Interviewer: The starting design is a nanobody against a DUF5611 family protein from Methanomicrobiales.

The target sequence is: MEEFEVKRGSTKDLASRIPIELSRHFGCEPEPAGGGFAIAYGAIRRLIATPGPEGKTLRVEIETDPSVDDDAVILDTIRKRNAFLEGATGFSSKERVKRSKKKAGA

The nanobody sequence is: QVQLVESGGGLVQPGGSLRLSCAASRSKYTFNYAGWYRQAPGKERESVASHGLGNITNYADSVKGRFTISRDNAKNTVYLQMNSLKPEDTAVYYCTTRNFLINVESWGQGTQVTVSS

Predicted structure:
Amino acid sequence: MEEFEVKRGSTKDLASRIPIELSRHFGCEPEPAGGGFAIAYGAIRRLIATPGPEGKTLRVEIETDPSVDDDAVILDTIRKRNAFLEGATGFSSKERVKRSKKKAGA
Amino acid sequence: QVQLVESGGGLVQPGGSLRLSCAASRSKYTFNYAGWYRQAPGKERESVASHGLGNITNYADSVKGRFTISRDNAKNTVYLQMNSLKPEDTAVYYCTTRNFLINVESWGQGTQVTVSS
Repeated sequence: MEEFEVKRGSTKDLASRIPIELSRHFGCEPEPAGGGFAIAYGAIRRLIATPGPEGKTLRVEIETDPSVDDDAVILDTIRKRNAFLEGATGFSSKERVKRSKKKAGA
Repeated sequence: QVQLVESGGGLVQPGGSLRLSCAASRSKYTFNYAGWYRQAPGKERESVASHGLGNITNYADSVKGRFTISRDNAKNTVYLQMNSLKPEDTAVYYCTTRNFLINVESWGQGTQVTVSS
């Protein structure tokens, strides 16, 4: 399970934006799951996205599909996951990496 | 946690060859990046070779043309073929794998390579 910081100004509506951003970027209907929403796509057997306390973080659990070994499918899945994370958190992939390193260093 | 087990290290004369192997402990473990790092006494750990998505490979300048990274998906094993070995290649060699979809990274314990007359 990974936990991502959510940009200030995006925290209050995170719970309502999760299914919207999942549908937008993965192109499938999310299902309610455990206080959040779930999808399956490409190399992901199951992704569950849940808002953290006060919407300050986004919690994401991913179960991979080990039968998928096509690099093109894996790359497409990674790109869509990154697009979802950016839409939901408000931070780009570069910013998320920087913030993860700063938080680990603090 | 996936355990990586390295093998194939040892003592070899200059100009010789070795093949390092790195096997994941679980058959269902998935990775989409693999790499070899090395650390010589008194030096910082450095990247030697990597193999990632799209069959993209990278090599340190000091090993280009002499070392080849490869992967056998059926055996879930990563190799480093080392040819034309030099004394400066003497180091502990570490295998690493990553799965960028789930942000999982694993390291092996290291295997010693010694190139000496």

How does it sit?

Designer: Mostly through its CDR2 and CDR3 loops. Numbering each chain sequentially, binder L53 rests on the target's helix at D71, I74 and L75, while the backbone of binder G54 hydrogen-bonds to D71. In CDR3, L101 nestles among target A43, I44, T77 and I78, and the backbones of binder F100 and L101 bond to target R81. Binder I102 lies against target I62 and T64, and binder N103 hydrogen-bonds to target E2. From CDR1, T30 meets target P66.

All structures and binding changes here are computed predictions, unconfirmed by measurement.

Interviewer: Each trial builds on the incumbent, the best design so far. Is the binder substitution N99R bad news?

Designer: Yes, predicted binding suffers. N99 in CDR3 only grazes target T64, and the arginine variant has no reliable pose. A long, charged side chain may be hard to accommodate there.

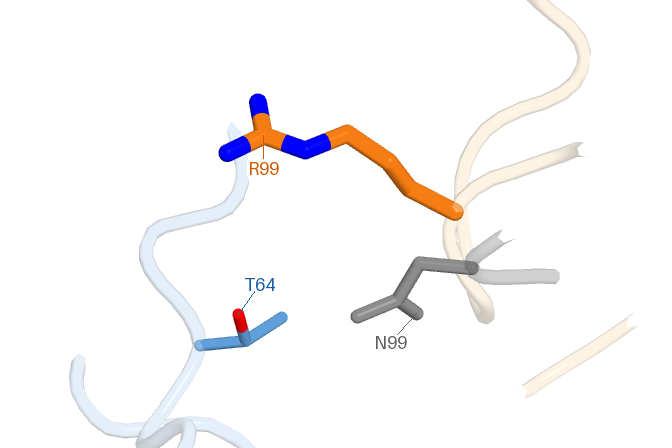
N99R near target T64, with the old side chain gray, the new one orange and target residues blue. Here and below, any dashes link polar atoms that lie close in one sampled model; some don't hold up in repeat predictions, and the text doesn't count them.

Interviewer: If the binder carried L101F, would it bind more strongly?

Designer: No, binding is expected to weaken. Leucine fits between the target's A43–I44 loop and its helix, while the variant cannot be placed with confidence. A rigid ring may be too bulky for that space.

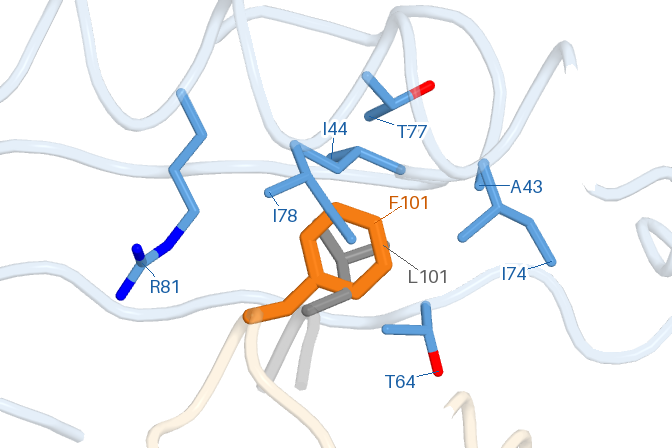
L101F among target A43, I44, T77, I78 and R81.

Interviewer: Would N103L be a step backward?

Designer: Yes, modelled binding worsens. Leucine's side chain cannot make asparagine's hydrogen bond to target E2, a plausible cause, though no dependable pose emerges.

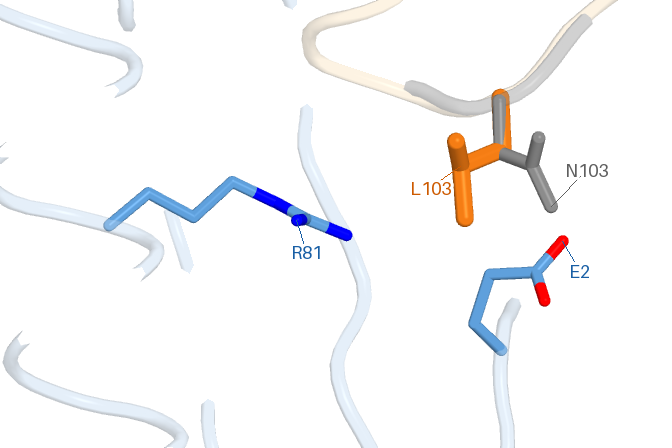
N103L beside target E2 and R81.

Interviewer: What is the expected outcome of L101W?

Designer: Likely impaired relative to the incumbent. Its placement is uncertain, but tryptophan is larger still than phenylalanine and probably overfills leucine's space by target I44 and I78.

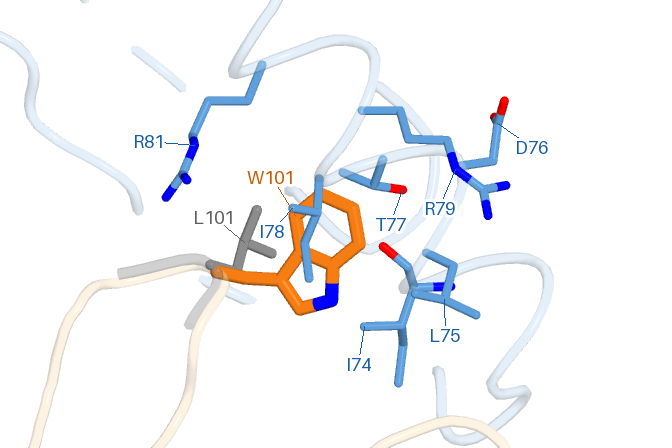
L101W laid onto the earlier design's pose, with target I74, T77, I78 and R81.

Interviewer: Frankly, is N32H bad news for binding?

Designer: No, very good news: predicted binding rises sharply, and this becomes the incumbent. In CDR1, N32 only brushes target I74 and I78, whereas histidine packs against I74. Binder F100 gains contact with target I78, and binder L101 takes over target T64 from binder I102. The ring may fill a gap against the helix and help CDR3 settle.

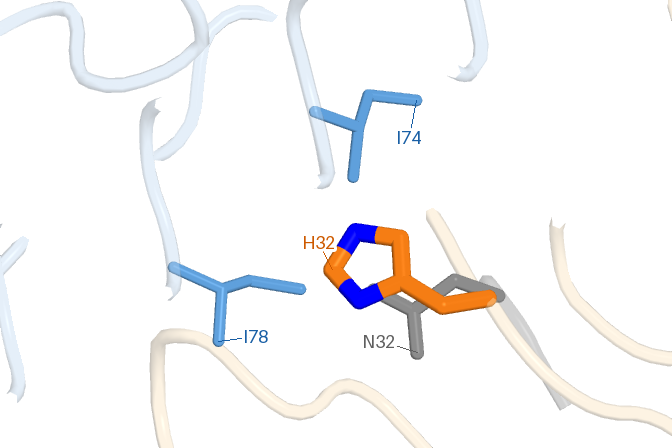
N32H beside target I74 and I78.

Interviewer: Would L53I together with I102F strengthen binding?

Designer: No, it is predicted to weaken greatly. Binder L53 covers the target helix and binder I102 touches target I62, so separate patches change shape at once. There is no trustworthy pose, and neither substitution can be singled out.

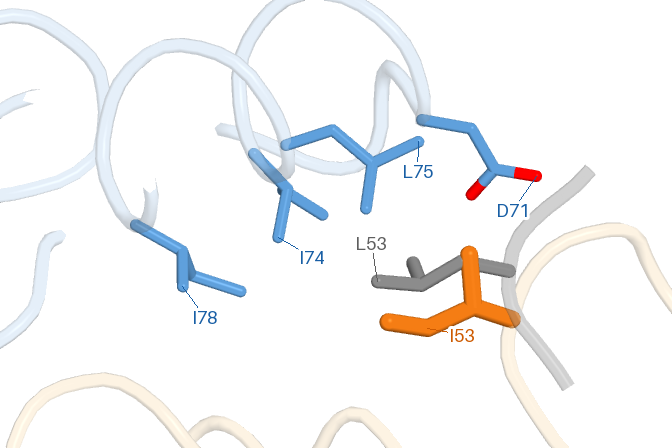
L53I with target D71, I74, L75 and I78.

Interviewer: Would L53N set the binder back?

Designer: Yes, a long way in the prediction. The variant's pose is unresolved, but a small polar amide seems a poor replacement for leucine against hydrophobic target I74 and L75.

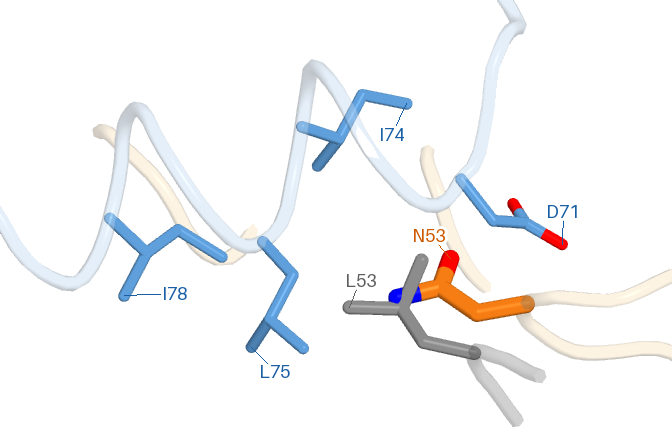
L53N with target D71, I74, L75 and I78.

Interviewer: How is L101I expected to compare with the incumbent?

Designer: Likely impaired. Isoleucine keeps the backbone bond to target R81 and reaches target I62, but loses A43 and T77. Binder L53 also leaves target D71, and binder N103 loses its bond to target E2. Branching closer to the backbone seems to spoil the fit, even at the same size.

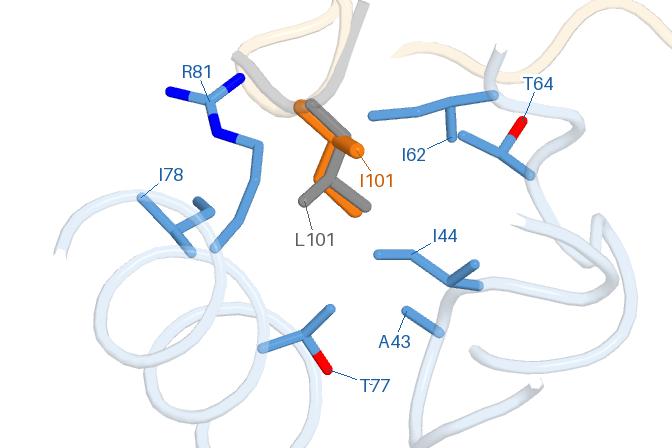
L101I among target A43, I44, I62, T77 and R81.

Interviewer: With H32 in place, is N103L bad news?

Designer: Yes, computed binding suffers badly. Leucine trades the hydrogen bond with target E2 for packing against target F4. Binder F100 makes a backbone bond to target R81, while binder L53 loses target D71. The gains apparently cannot repay the losses.

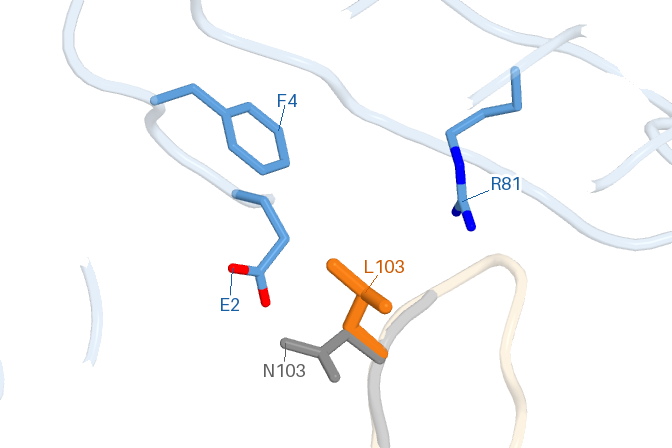
N103L with target E2, F4 and R81.

Interviewer: If the binder carried G54N and L101P, would it hold more tightly?

Designer: No, its predicted hold is far weaker, and no convincing pose emerges. Both original residues make backbone hydrogen bonds, to target D71 and R81 respectively. Proline could distort CDR3 and sacrifice leucine's packing, but this trial cannot separate the substitutions.

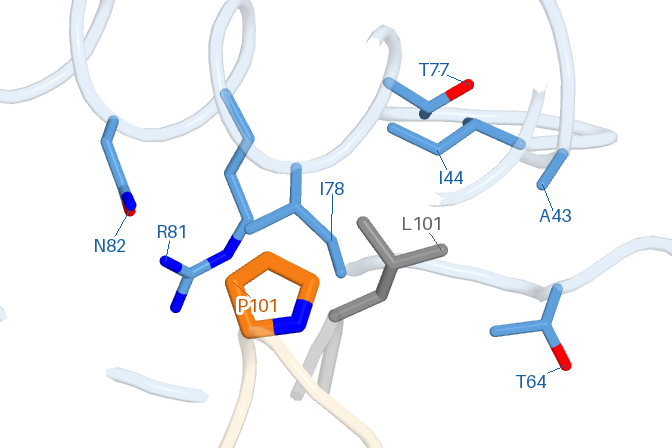
L101P laid onto the earlier design's pose, with target A43, I44, T77, I78 and R81.

Interviewer: Is N103Y a step backward?

Designer: Yes, predicted binding worsens. Tyrosine lies against target E2, F4 and R81, and binder F100 makes a backbone bond to R81, but the hydrogen bond to E2 disappears. Again, packing seems an inadequate replacement.

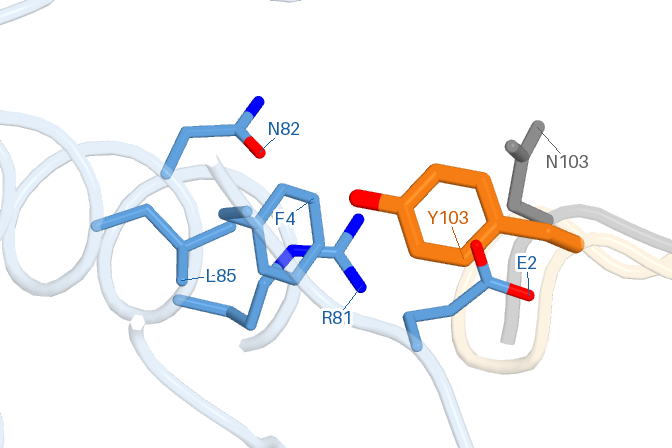
N103Y with target E2, F4 and R81.

Interviewer: Give me the expected outcome of G54L with N103S.

Designer: Likely improved, and both are carried forward. Binder L54 keeps the backbone bond to target D71 and adds packing against D71 and L75. Binder S103 hydrogen-bonds to both target E2 and R81, and binder H32 now reaches target I78. Each substitution adds contact while preserving a bond, so either or both could be responsible.

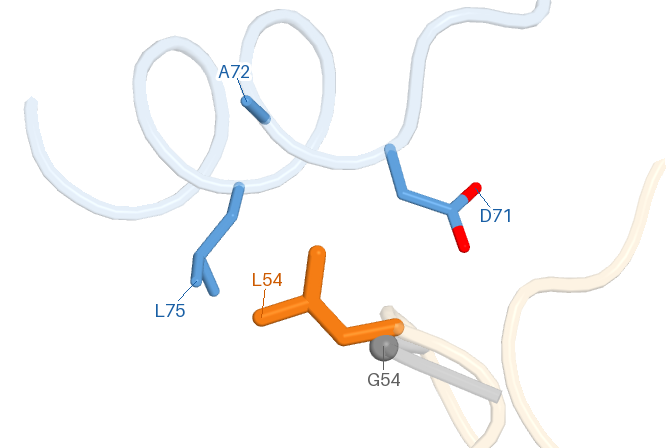
G54L beside target D71, A72 and L75.

Interviewer: Is L53K with F100L bad news?

Designer: Yes, modelled binding drops steeply. Lysine brings a charge to where leucine covers target I74 and L75, and F100L removes the ring resting on target I78. Either might hurt, and the variant has no reliable placement to examine.

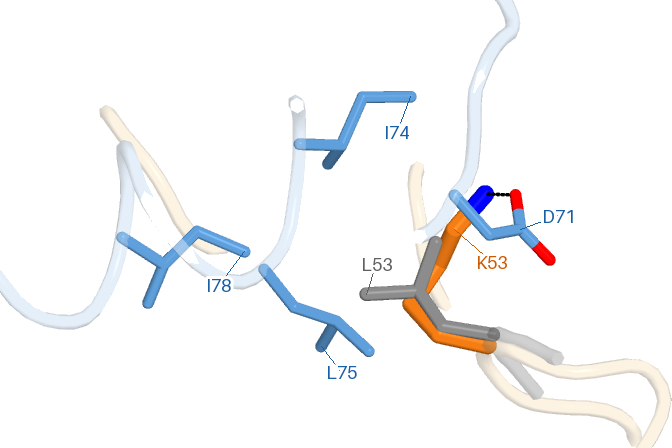
L53K with target D71, I74, L75 and I78.

Interviewer: Would I102K make binding stronger?

Designer: No, it is expected to become much weaker. Isoleucine touches target I62, but lysine finds no lasting partner and the pose shifts. Binder Y29 and T30 gain packing and hydrogen bonds, respectively, with target P66, while binder H32, L53 and L54 each lose some contact with the helix. The hydrophobic contact may help orient the whole nanobody.

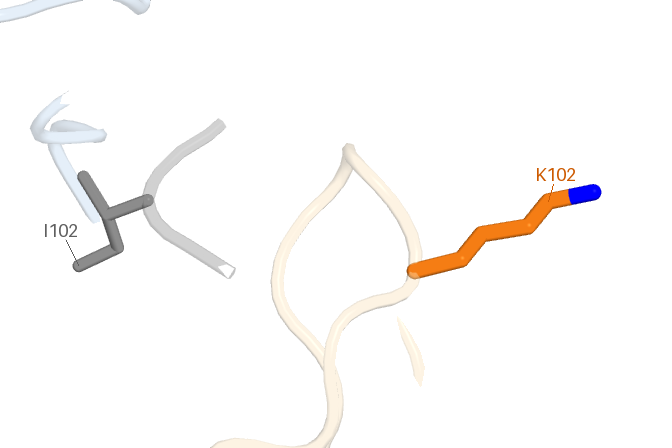
I102K, with the old binder laid onto the new pose and no target residue close enough to draw.

Interviewer: Would L53T be a step backward?

Designer: Yes, a large one by prediction. Threonine still touches target D71 and L75 but loses I74. It is shorter and more polar than leucine, which suggests that hydrophobic reach matters here.

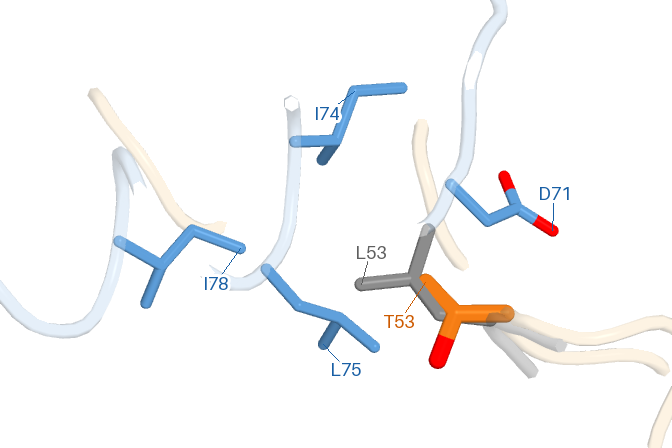
L53T with target D71, I74, L75 and I78.

Interviewer: What is the forecast for L54Y?

Designer: Binding is likely impaired relative to the incumbent. Tyrosine retains the backbone bond and packing with target D71 but gives up target L75. Leucine's aliphatic shape may suit this part of the helix better.

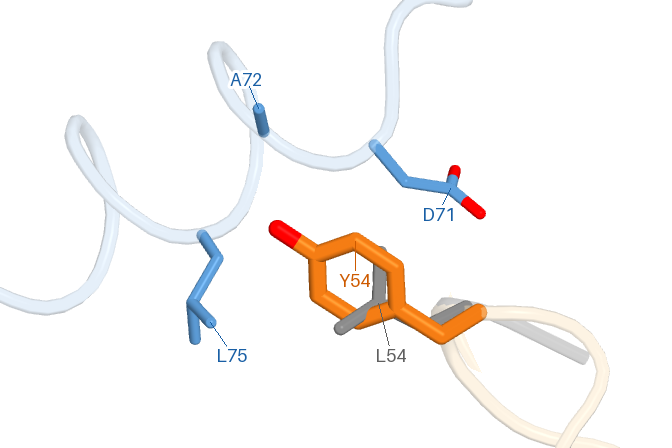
L54Y beside target D71, A72 and L75.

Interviewer: Plainly, is H32F bad news?

Designer: Yes, predicted binding suffers heavily. Phenylalanine keeps target I74 but loses I78, although binder L101 gains packing against target R81. Histidine's smaller, polar ring may fit better, but the contacts hardly explain so large a drop.

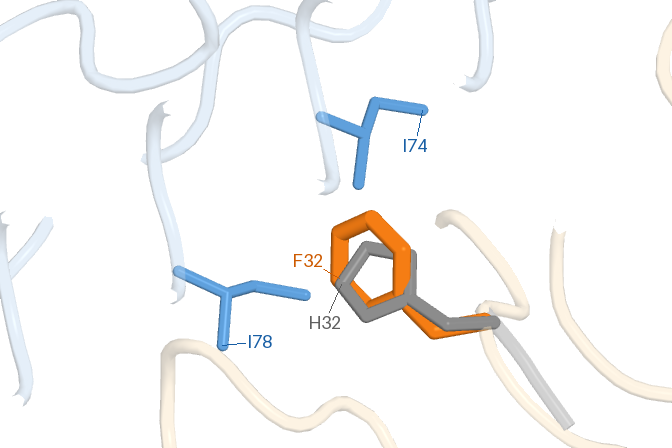
H32F beside target I74 and I78.

Interviewer: If the binder carried G52K, would binding get stronger?

Designer: Yes, it is predicted to strengthen, making this the incumbent. Neither glycine nor lysine at this CDR2 position keeps steady contact with the target. Binder L101 gains packing against target R81, but that also happens with H32F, so the contacts leave the improvement unexplained.

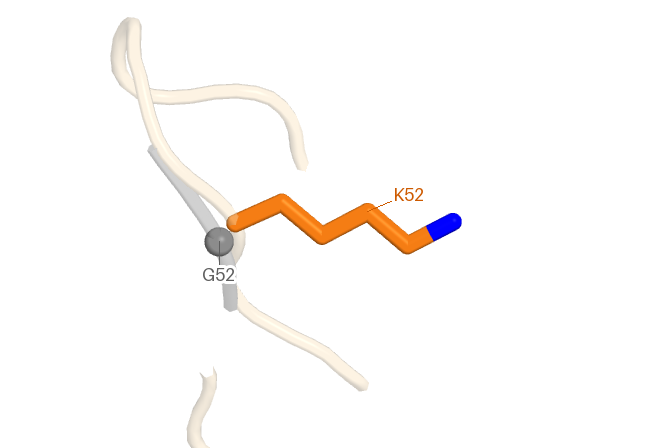
G52K, with no target residue close enough to draw.

Interviewer: Which design comes out best overall?

Designer: The one carrying N32H, G52K, G54L and N103S. It is predicted to bind far better than the start, with a confidently modelled interface.

Its sequence is: QVQLVESGGGLVQPGGSLRLSCAASRSKYTFHYAGWYRQAPGKERESVASHKLLNITNYADSVKGRFTISRDNAKNTVYLQMNSLKPEDTAVYYCTTRNFLISVESWGQGTQVTVSS

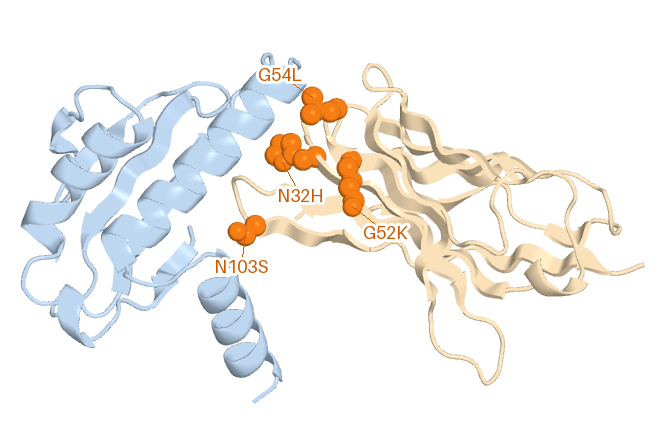
The whole final complex, with the target pale blue, the binder pale orange and side chains that differ from the start as orange spheres.

Interviewer: So what does this target want from a binder?

Designer: The predictions favor closely fitted cover for the target helix at D71, I74, L75 and I78. On the binder, that means histidine at 32 over asparagine or phenylalanine, and leucine at 53 over shorter polar residues. At 54, leucine is preferred to tyrosine, with the backbone bonded to target D71. Lysine at binder position 52 is favored too, perhaps indirectly.

In CDR3, they favor leucine at 101, tucked between the target's loop and helix with its backbone bonded to target R81, and hydrophobic isoleucine at 102 against target I62. Position 103 suits a small polar side chain, such as serine, that hydrogen-bonds to target E2. Binder T30 and F100 add packing on target P66 and I78, though neither is varied alone.

The predictions argue against aromatic rings or isoleucine at 101, lysine at 102, and trading the hydrogen bond at 103 for bulkier packing.